# Tuning a nanobody against an Smr domain

The target is an Smr domain-containing protein from Chloroflexota bacteria, and the binder is a nanobody, a single antibody domain with three binding loops, CDR1 to CDR3.

Target sequence: MRQPAGGSQSSSAANHPSPGIELDLRGQRADDALDTLDTYLERAYLAGLPWVRIIHGKGTGKLRQVVRDALRQHPHVLSFEAGKPAEGGDGVTVAKLRT

Starting nanobody: QVQLVESGGGLVQAGDSLRLSCAASGRTISKDTMGWFRQALGKEREFVAVIIPNGDHTYYTDSVKGRFTISRDNAKNTVYLQMNSLKPEDTAVYYCARNPDIWNPHFSLDDEYDYWGQGTQVTVSS

Computed backbone of the complex, before any changes:
């Protein structure tokens, strides 16, 4: 479980507390990861985040593909791409959210 | 045409606190992504912290989480880095930087920032 940045993360302008800009799904089973992701994306959308980072790891690529398939069809996701090499590369997906 | 000036650095003992300031002039930075980076002697510049407009969302590199807090005072057009529980490995020149594109998720990459301060030295002795 990844801690929120800075020991506290807040959105003073929103009625919906921020869930943080990064979600770490590594080590989760695909069905658990998808449930976590959906809940996270709803909270991030309501908090007004313009984008989020999803850490799924490289591994065999199965979790990565499951996550990206979910992002492709998610109503709050505008687009997504792999992280740049310095940011985790193919082990990270960055999703731009509808606002 | 924004100018950024860092201040508040100095020599301190391990465990001490410092607050760095980054005063901006030339334009308002209240709608910009603002970051702190640091460069230790002989090392590449590395990401420390970021504050994103619209709700002041923040993110920190792992080595400073729980010890450093980035904040912003829009009335003073200034960004701060509160550094608590300082360690010798925090010794570096600290830079603030500006990225005007809030849609740019690559906040930890220094080449995504278009304006940089000249830096302030923080030295932490054991």
């Amino acid at each position: 479980m990844r801690q929120p940045a800075g020991g506290s993360q807040s959105s003073s302008a929103a009625n919906h507390p921020s869930p943080g800009i990064e979600l770490d799904l590594r080590g989760q089973r695909a069905d658990d990861a998808l449930d976590t992701l959906d809940t996270y994306l709803e909270r991030a959308y309501l908090a007004g985040l313009p984008w989020v980072r999803i850490i799924h790891g490289k591994g065999t690529g199965k979790l990565r593909q499951v996550v990206r398939d979910a992002l492709r069809q998610h109503p709050h996701v505008l687009s997504f791409e792999a992280g740049k090499p310095a940011e985790g590369g193919d082990g990270v997906t960055v999703a731009k959210l509808r606002t | 045409q924004v100018q950024l000036v860092e201040s508040g650095g100095g020599l301190v003992q391990a465990g001490d606190s410092l607050r760095l300031s980054c005063a901006a002039s030339g334009r308002t930075i209240s709608k910009d992504t603002m970051g702190w980076f640091r460069q230790a002697l002989g090392k590449e510049r590395e990401f420390v912290a970021v504050i994103i407009p619209n709700g002041d969302h923040t993110y920190y590199t792992d080595s400073v989480k729980g010890r450093f807090t980035i904040s912003r005072d829009n009335a003073k057009n200034t960004v701060y880095l509160q550094m608590n529980s300082l360690k010798p490995e925090d010794t570096a020149v600290y830079y603030c930087a500006r990225n005007p594109d809030i849609w740019n998720p690559h906040f930890s990459l220094d080449d995504e920032y278009d304006y940089w301060g000249q830096g302030t030295q923080v030295t932490v002795s054991s």

Residues are numbered sequentially along each chain, not by an antibody scheme. The target's site spans strands and neighbouring loops. It offers a largely nonpolar patch of Ile21, Leu49, Pro50, Trp51 and Val94, along with the charged Glu22, Arg53, Glu81, Lys84, Glu87 and Lys96. The starting nanobody meets it with CDR2 and CDR3.

Every structure and binding outcome here is a computer prediction, not a measurement. Each variant is compared with the parent sequence, the best design up to that point.

## 1. Does T33I gain or lose predicted affinity?

It gains, and T33I enters the parent sequence. Neither threonine nor isoleucine at this CDR1 position touches the target steadily, so the effect seems indirect. The pose shifts: the binder's His57 trades the target's Ser18 and Leu49 for Ile21, its Tyr59 meets Arg53, and its Phe107 backbone forms a hydrogen bond with Glu87.

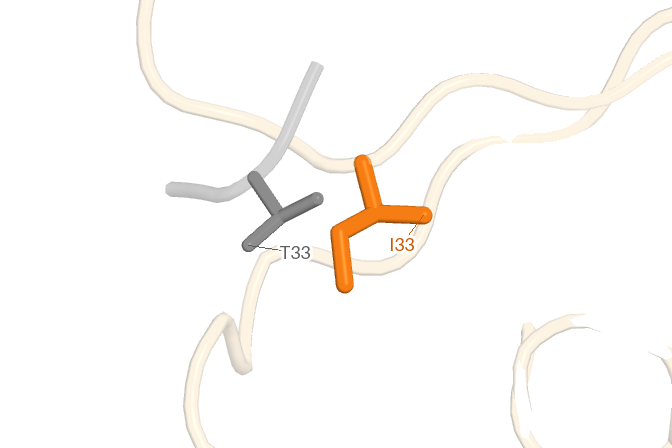
T33I, with no target residue near enough to draw; close-ups show old side chains in gray, new ones in orange and target residues in blue. These views use one predicted model apiece and draw its polar contacts as dashes; a bond that most other predictions lack is treated as absent in the text.

## 2. Is I102V+P105D+L109F predicted to bind better or worse?

Far worse. In the parent's CDR3, Ile102 makes a backbone hydrogen bond to the target's Trp51, Pro105 nestles against Trp51, Val94 and Lys96, and Leu109 touches Lys84. The variant cannot be placed reliably. Aspartate's charge may suit that mostly greasy spot poorly, but three simultaneous edits leave the cause open.

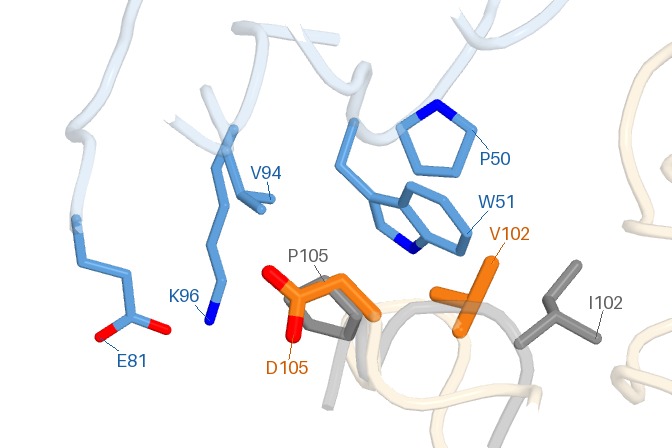
P105D and I102V beside the target's Pro50, Trp51, Val94 and Lys96.

## 3. Up, down or flat: predicted binding after I52Y+P105L+F107V?

Sharply down. The binder's Ile52, in CDR2, and Pro105 both lean on the target's Trp51, while its Phe107 lies against Glu87. No dependable pose emerges after the edits. The replacements are all fairly hydrophobic, which suggests that shape matters as well as greasiness.

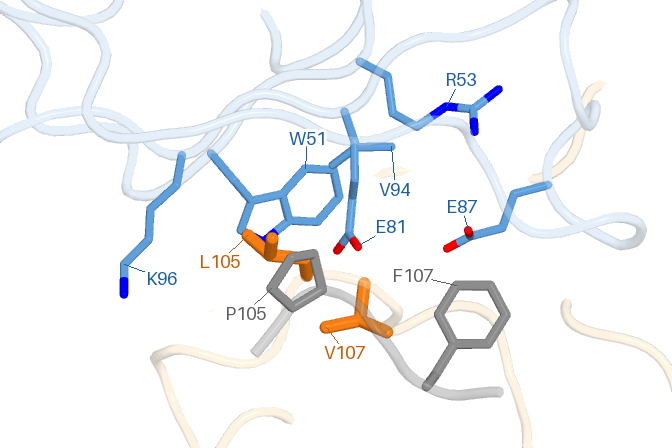
P105L and F107V with the target's Trp51, Arg53, Glu87 and Val94.

## 4. Is P105W a stronger or weaker binder in the model?

A weaker one, with an uncertain placement. This edit isolates the binder's Pro105. Its compact ring probably fits against the target's Trp51, Val94 and Lys96 while bracing CDR3, and a bulky tryptophan may do neither job.

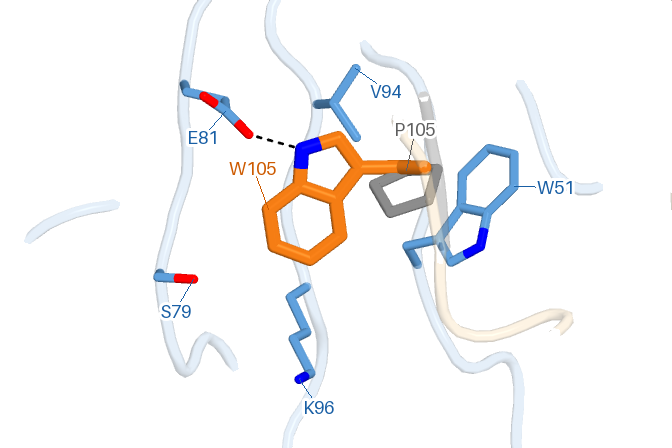
P105W among the target's Trp51, Val94 and Lys96.

## 5. Does predicted affinity rise or fall with Y59R?

It falls. The binder's Tyr59, in CDR2, rests against the target's Arg53, and the variant finds no clear way to dock. An aromatic ring is a good partner for arginine, whereas a second positive charge may be repelled.

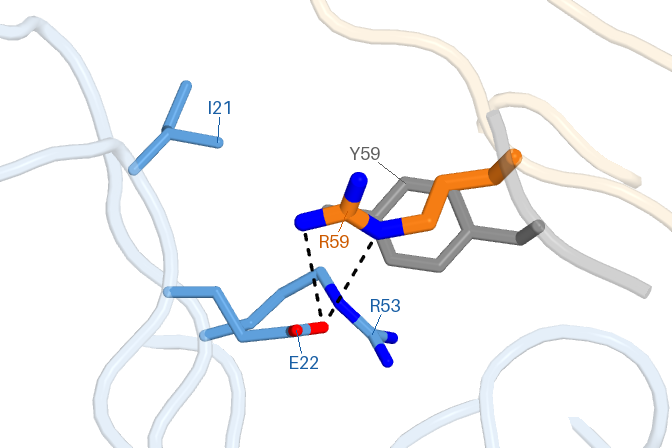
Y59R near the target's Ile21, Glu22 and Arg53.

## 6. Should Y59L+P105I+H106D bind better or worse?

Worse, the model predicts, and its position is unresolved. Besides replacing the binder's Tyr59 and Pro105, it removes His106, which hydrogen-bonds to the target's Glu81 and touches Lys84. Aspartate could repel that glutamate, though either of the other edits might be responsible.

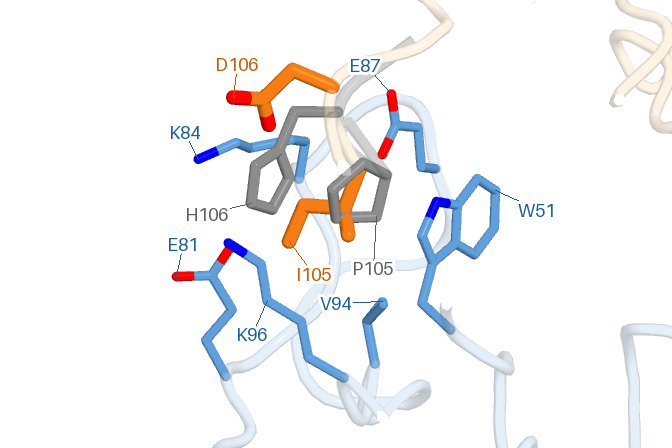
P105I and H106D with the target's Trp51, Glu81, Lys84 and Glu87.

## 7. Where does modelled binding go after I52V+H106R+S108A?

Far down, with no trustworthy pose. In the binder, valine shortens a side chain touching the target's Trp51, and alanine removes the Ser108 hydroxyl, which can bond to Glu87. Arginine at 106 looks like a charge match for the target's Glu81, but any benefit is invisible in this combination.

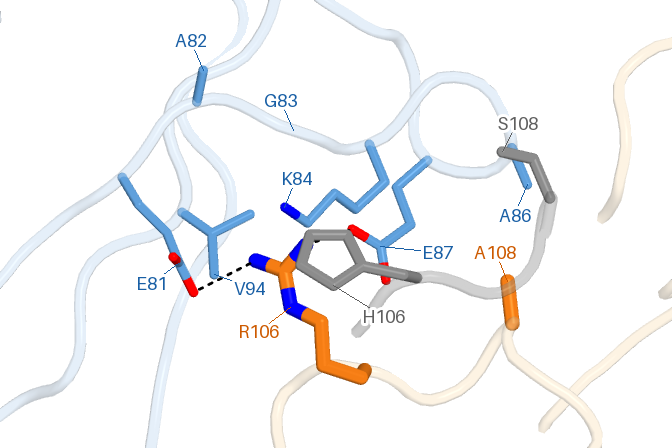
H106R and S108A by the target's Glu81, Lys84 and Glu87.

## 8. Does I102P make a stronger or weaker predicted binder?

A weaker one, without a well-defined complex. The binder's Ile102 holds the target's Trp51 through its backbone. Proline lacks an amide hydrogen and restricts the chain's angles, either of which could upset that hydrogen bond.

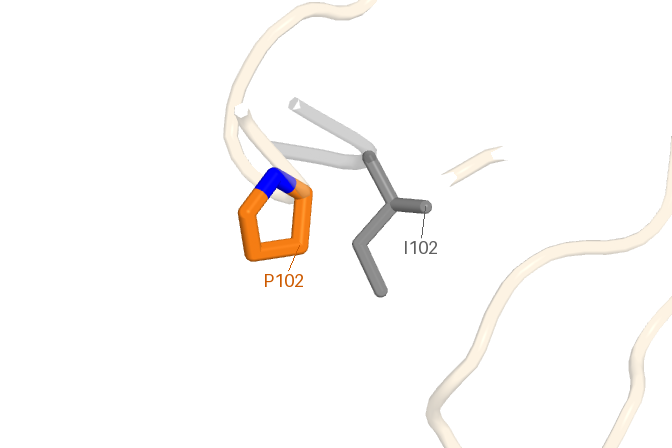
I102P, with no target residue close enough to be shown.

## 9. Does H57V gain or lose affinity in the prediction?

It gains, and H57V is carried forward. In CDR2, histidine touches the target's Ile21, while valine settles against Leu49, a plausible nonpolar match.

The pose moves too. The binder's Asn54 reaches the target's Pro50 and the Gly48 backbone, and its Tyr59 swaps Arg53 for a hydrogen bond to Glu22. Hydrogen bonds from its His106 to Glu81 and its Phe107 to Glu87 disappear, so the gain may reflect the whole rearrangement.

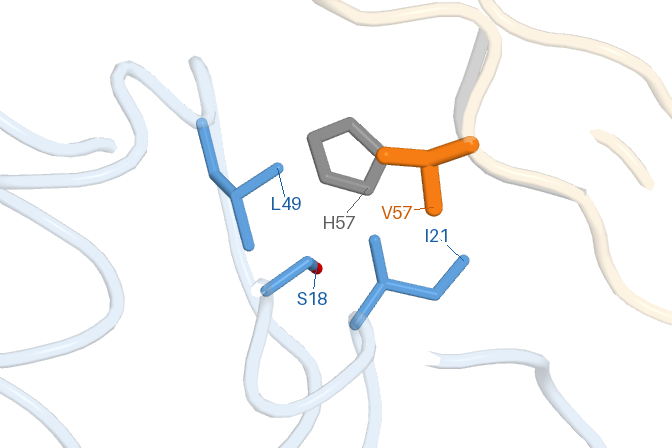
H57V near the target's Ser18, Ile21 and Leu49, with the old binder laid onto the new pose.

## 10. Is T28S+P100F+E112D expected to bind better or worse?

Much worse, and no convincing pose forms. The binder's Thr28, in CDR1, and Pro100, in CDR3, have no steady target partners, while its Glu112 forms a salt bridge with the target's Lys84. Aspartate keeps the charge with less reach, but the contacts cannot show which edit is at fault.

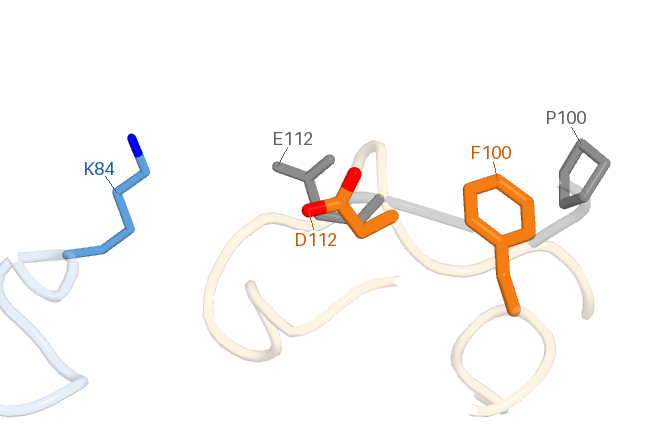
E112D and P100F with the target's Lys84.

## 11. Up, down or flat: computed binding after E112P?

Down. Proline gives up the salt bridge to the target's Lys84 and finds no lasting replacement. The binder's Ser108 gains a hydrogen bond to Glu87, while its Asn54 leaves Pro50. The cost could come from the missing charge or from proline constraining CDR3.

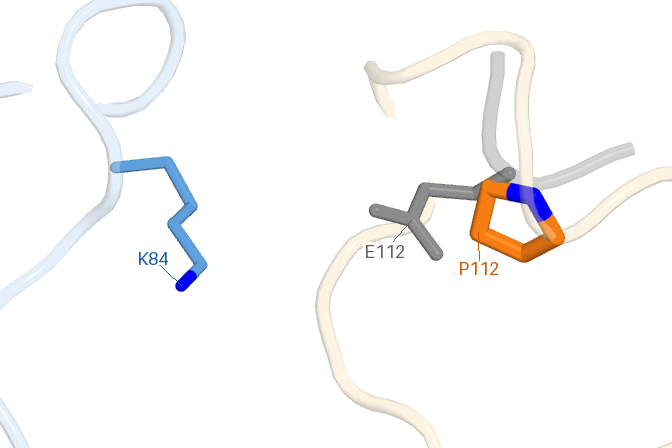
E112P beside the target's Lys84.

## 12. Is W103V predicted to be a stronger or weaker binder?

A weaker one. In CDR3, Trp103 spans the target's Pro50 and Thr99, whereas valine reaches only Pro50. The pose shifts, pulling the binder's Asn54 off Gly48 and Pro50, and its Tyr59 off Ile21. The broad ring appears to help seat the whole nanobody.

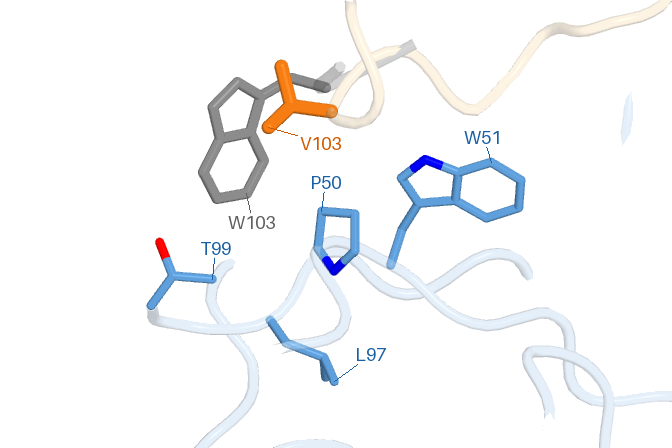
W103V with the target's Pro50, Trp51 and Thr99.

## 13. Does N99Q+P100F+E112D gain or lose modelled affinity?

It gains a great deal, and all three edits join the parent sequence. The binder's CDR3 positions 99 and 100 have no steady target contact before or after. Its Asp112 loses the bridge to the target's Lys84 and sits near the like-charged Glu87, so that bridge is evidently dispensable here.

The nanobody repositions: its Ile33 meets the target's Trp51, and its Asn54 leaves Gly48 and Pro50 for Ile21, forming a backbone-to-backbone hydrogen bond. Its Tyr59 lets go of Ile21. A reshaped CDR3 may allow this fit. Variant 10 shares two of these edits and fares very differently, so context matters, and no single edit can take the credit.

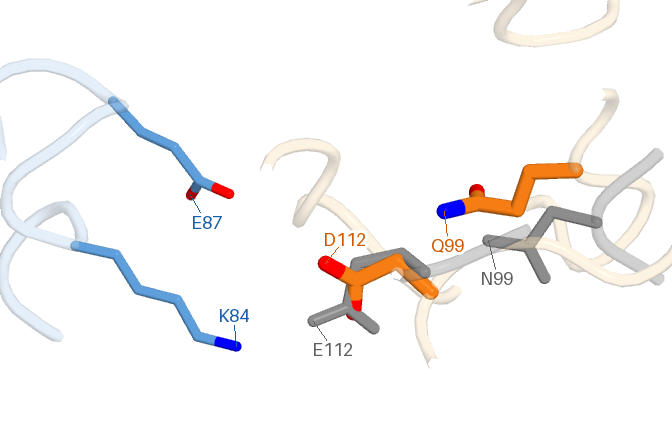
E112D and N99Q with the target's Lys84 and Glu87.

## 14. Would I102V bind better or worse, as modelled?

Neither; it is about the same, and the parent keeps isoleucine. Valine preserves the backbone hydrogen bond to the target's Trp51. Together with the proline result, this suggests that the backbone matters more here than side-chain length.

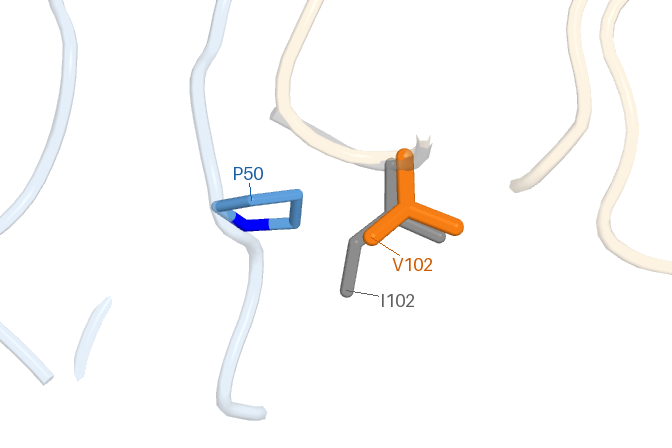
I102V next to the target's Pro50.

## 15. Which way does predicted binding move after I52K?

Steeply down, with no credible docking. The binder's Ile52 sits against the target's Ile21 and Trp51. Lysine probably spoils that close fit and brings a charge onto a nonpolar patch, with the target's positive Arg53 nearby.

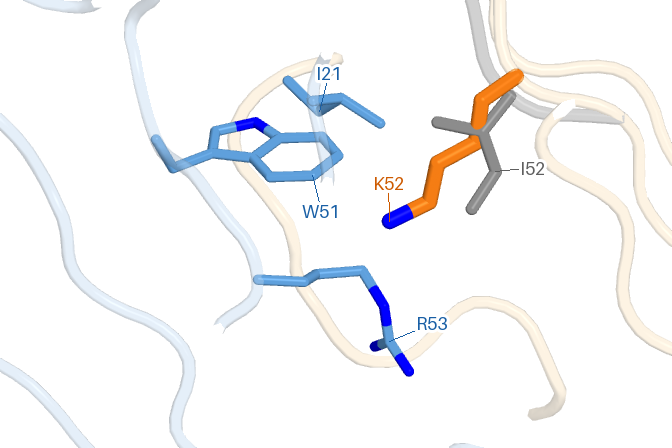
I52K by the target's Ile21, Trp51 and Arg53, with the variant laid onto the parent's pose.

## 16. Is V57G+S108H+L109R a stronger or weaker predicted binder?

A much weaker one. The binder's Val57 now lies against the target's Ile21 and Glu22, but glycine only grazes Glu22. His108 keeps serine's hydrogen bonds to Glu87 and adds contact with Lys84 and Ala86, while Arg109 loses leucine's faint touch on Lys84.

The binder's Asn54 also loses side contact with Ile21, and its Pro105 leaves Lys96. Looser CDR2 packing may outweigh what histidine adds, though the edits cannot be separated.

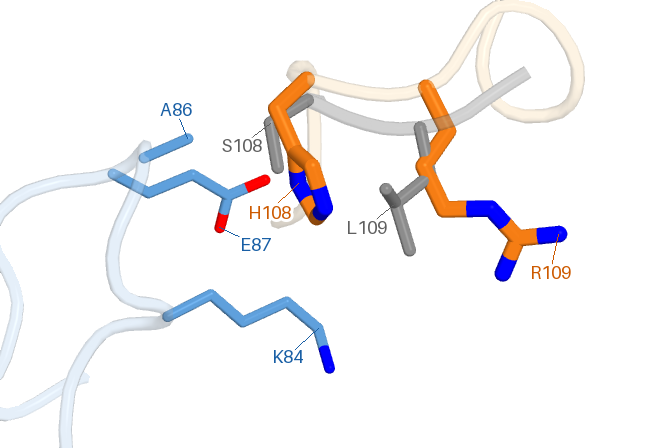
S108H and L109R with the target's Lys84, Ala86 and Glu87.

## 17. Does computed affinity rise or fall with P105L+H106D+F107N?

It falls heavily, and the pose is left in doubt. These CDR3 residues cover the target's Trp51, Val94 and Lys96 (Pro105), bond to Glu81 and Glu87 (His106), and flank Glu87 (Phe107). Losing the proline's shape and putting an acid between two glutamates are both plausible causes.

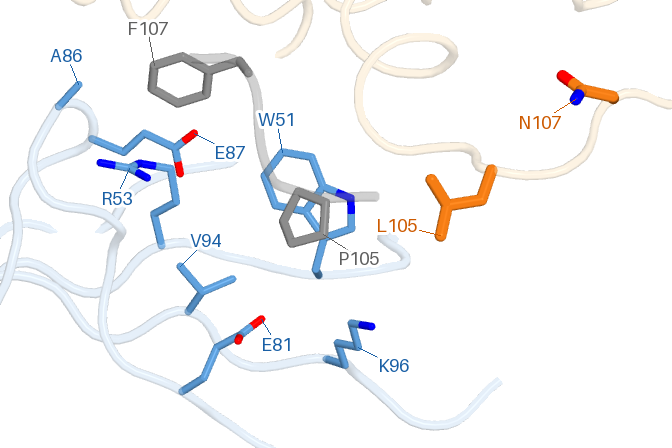
P105L and F107N with the target's Trp51, Arg53, Glu87 and Val94, with the variant laid onto the parent's pose.

## What this target wants

The best design is variant 13, carrying T33I+H57V+N99Q+P100F+E112D. It is predicted to bind far better than the start, with moderate confidence in its interface.

Final nanobody: QVQLVESGGGLVQAGDSLRLSCAASGRTISKDIMGWFRQALGKEREFVAVIIPNGDVTYYTDSVKGRFTISRDNAKNTVYLQMNSLKPEDTAVYYCARQFDIWNPHFSLDDDYDYWGQGTQVTVSS

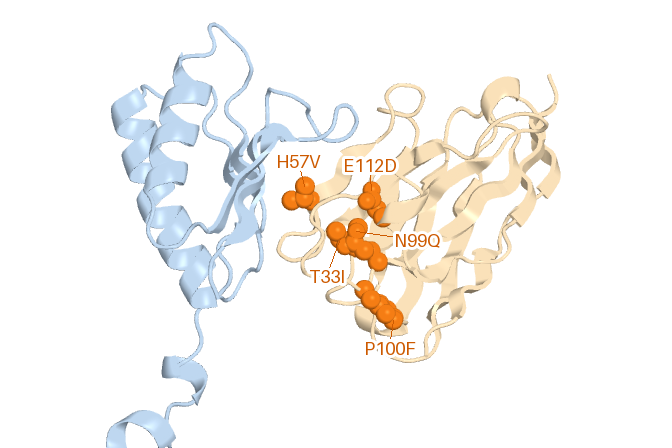
The final complex, with the target pale blue, the binder pale orange and side chains that differ from the start as orange spheres.

The predictions favor snug nonpolar cover for the target's Ile21 and Trp51, supplied by the binder's Ile33, Ile52, Val57 and Pro105. They favor a broad ring at binder position 103 across Pro50 and Thr99, and tyrosine at 59 beside Glu22 and Arg53. Backbone hydrogen bonds from binder positions 54 and 102 secure the patch, and isoleucine or valine serves at 102.

The binder's His106, Phe107 and Ser108 engage the target's Glu87, with His106 also bonding to Glu81. Keeping them, with hydrogen-bonding side chains at 106 and 108, looks prudent, although none is tested alone.

The predictions argue against lysine at binder position 52, arginine at 59, proline at 102 or 112, and a small side chain at 103. Above all, they favor leaving Pro105 in place, since every variant that replaces it fares worse.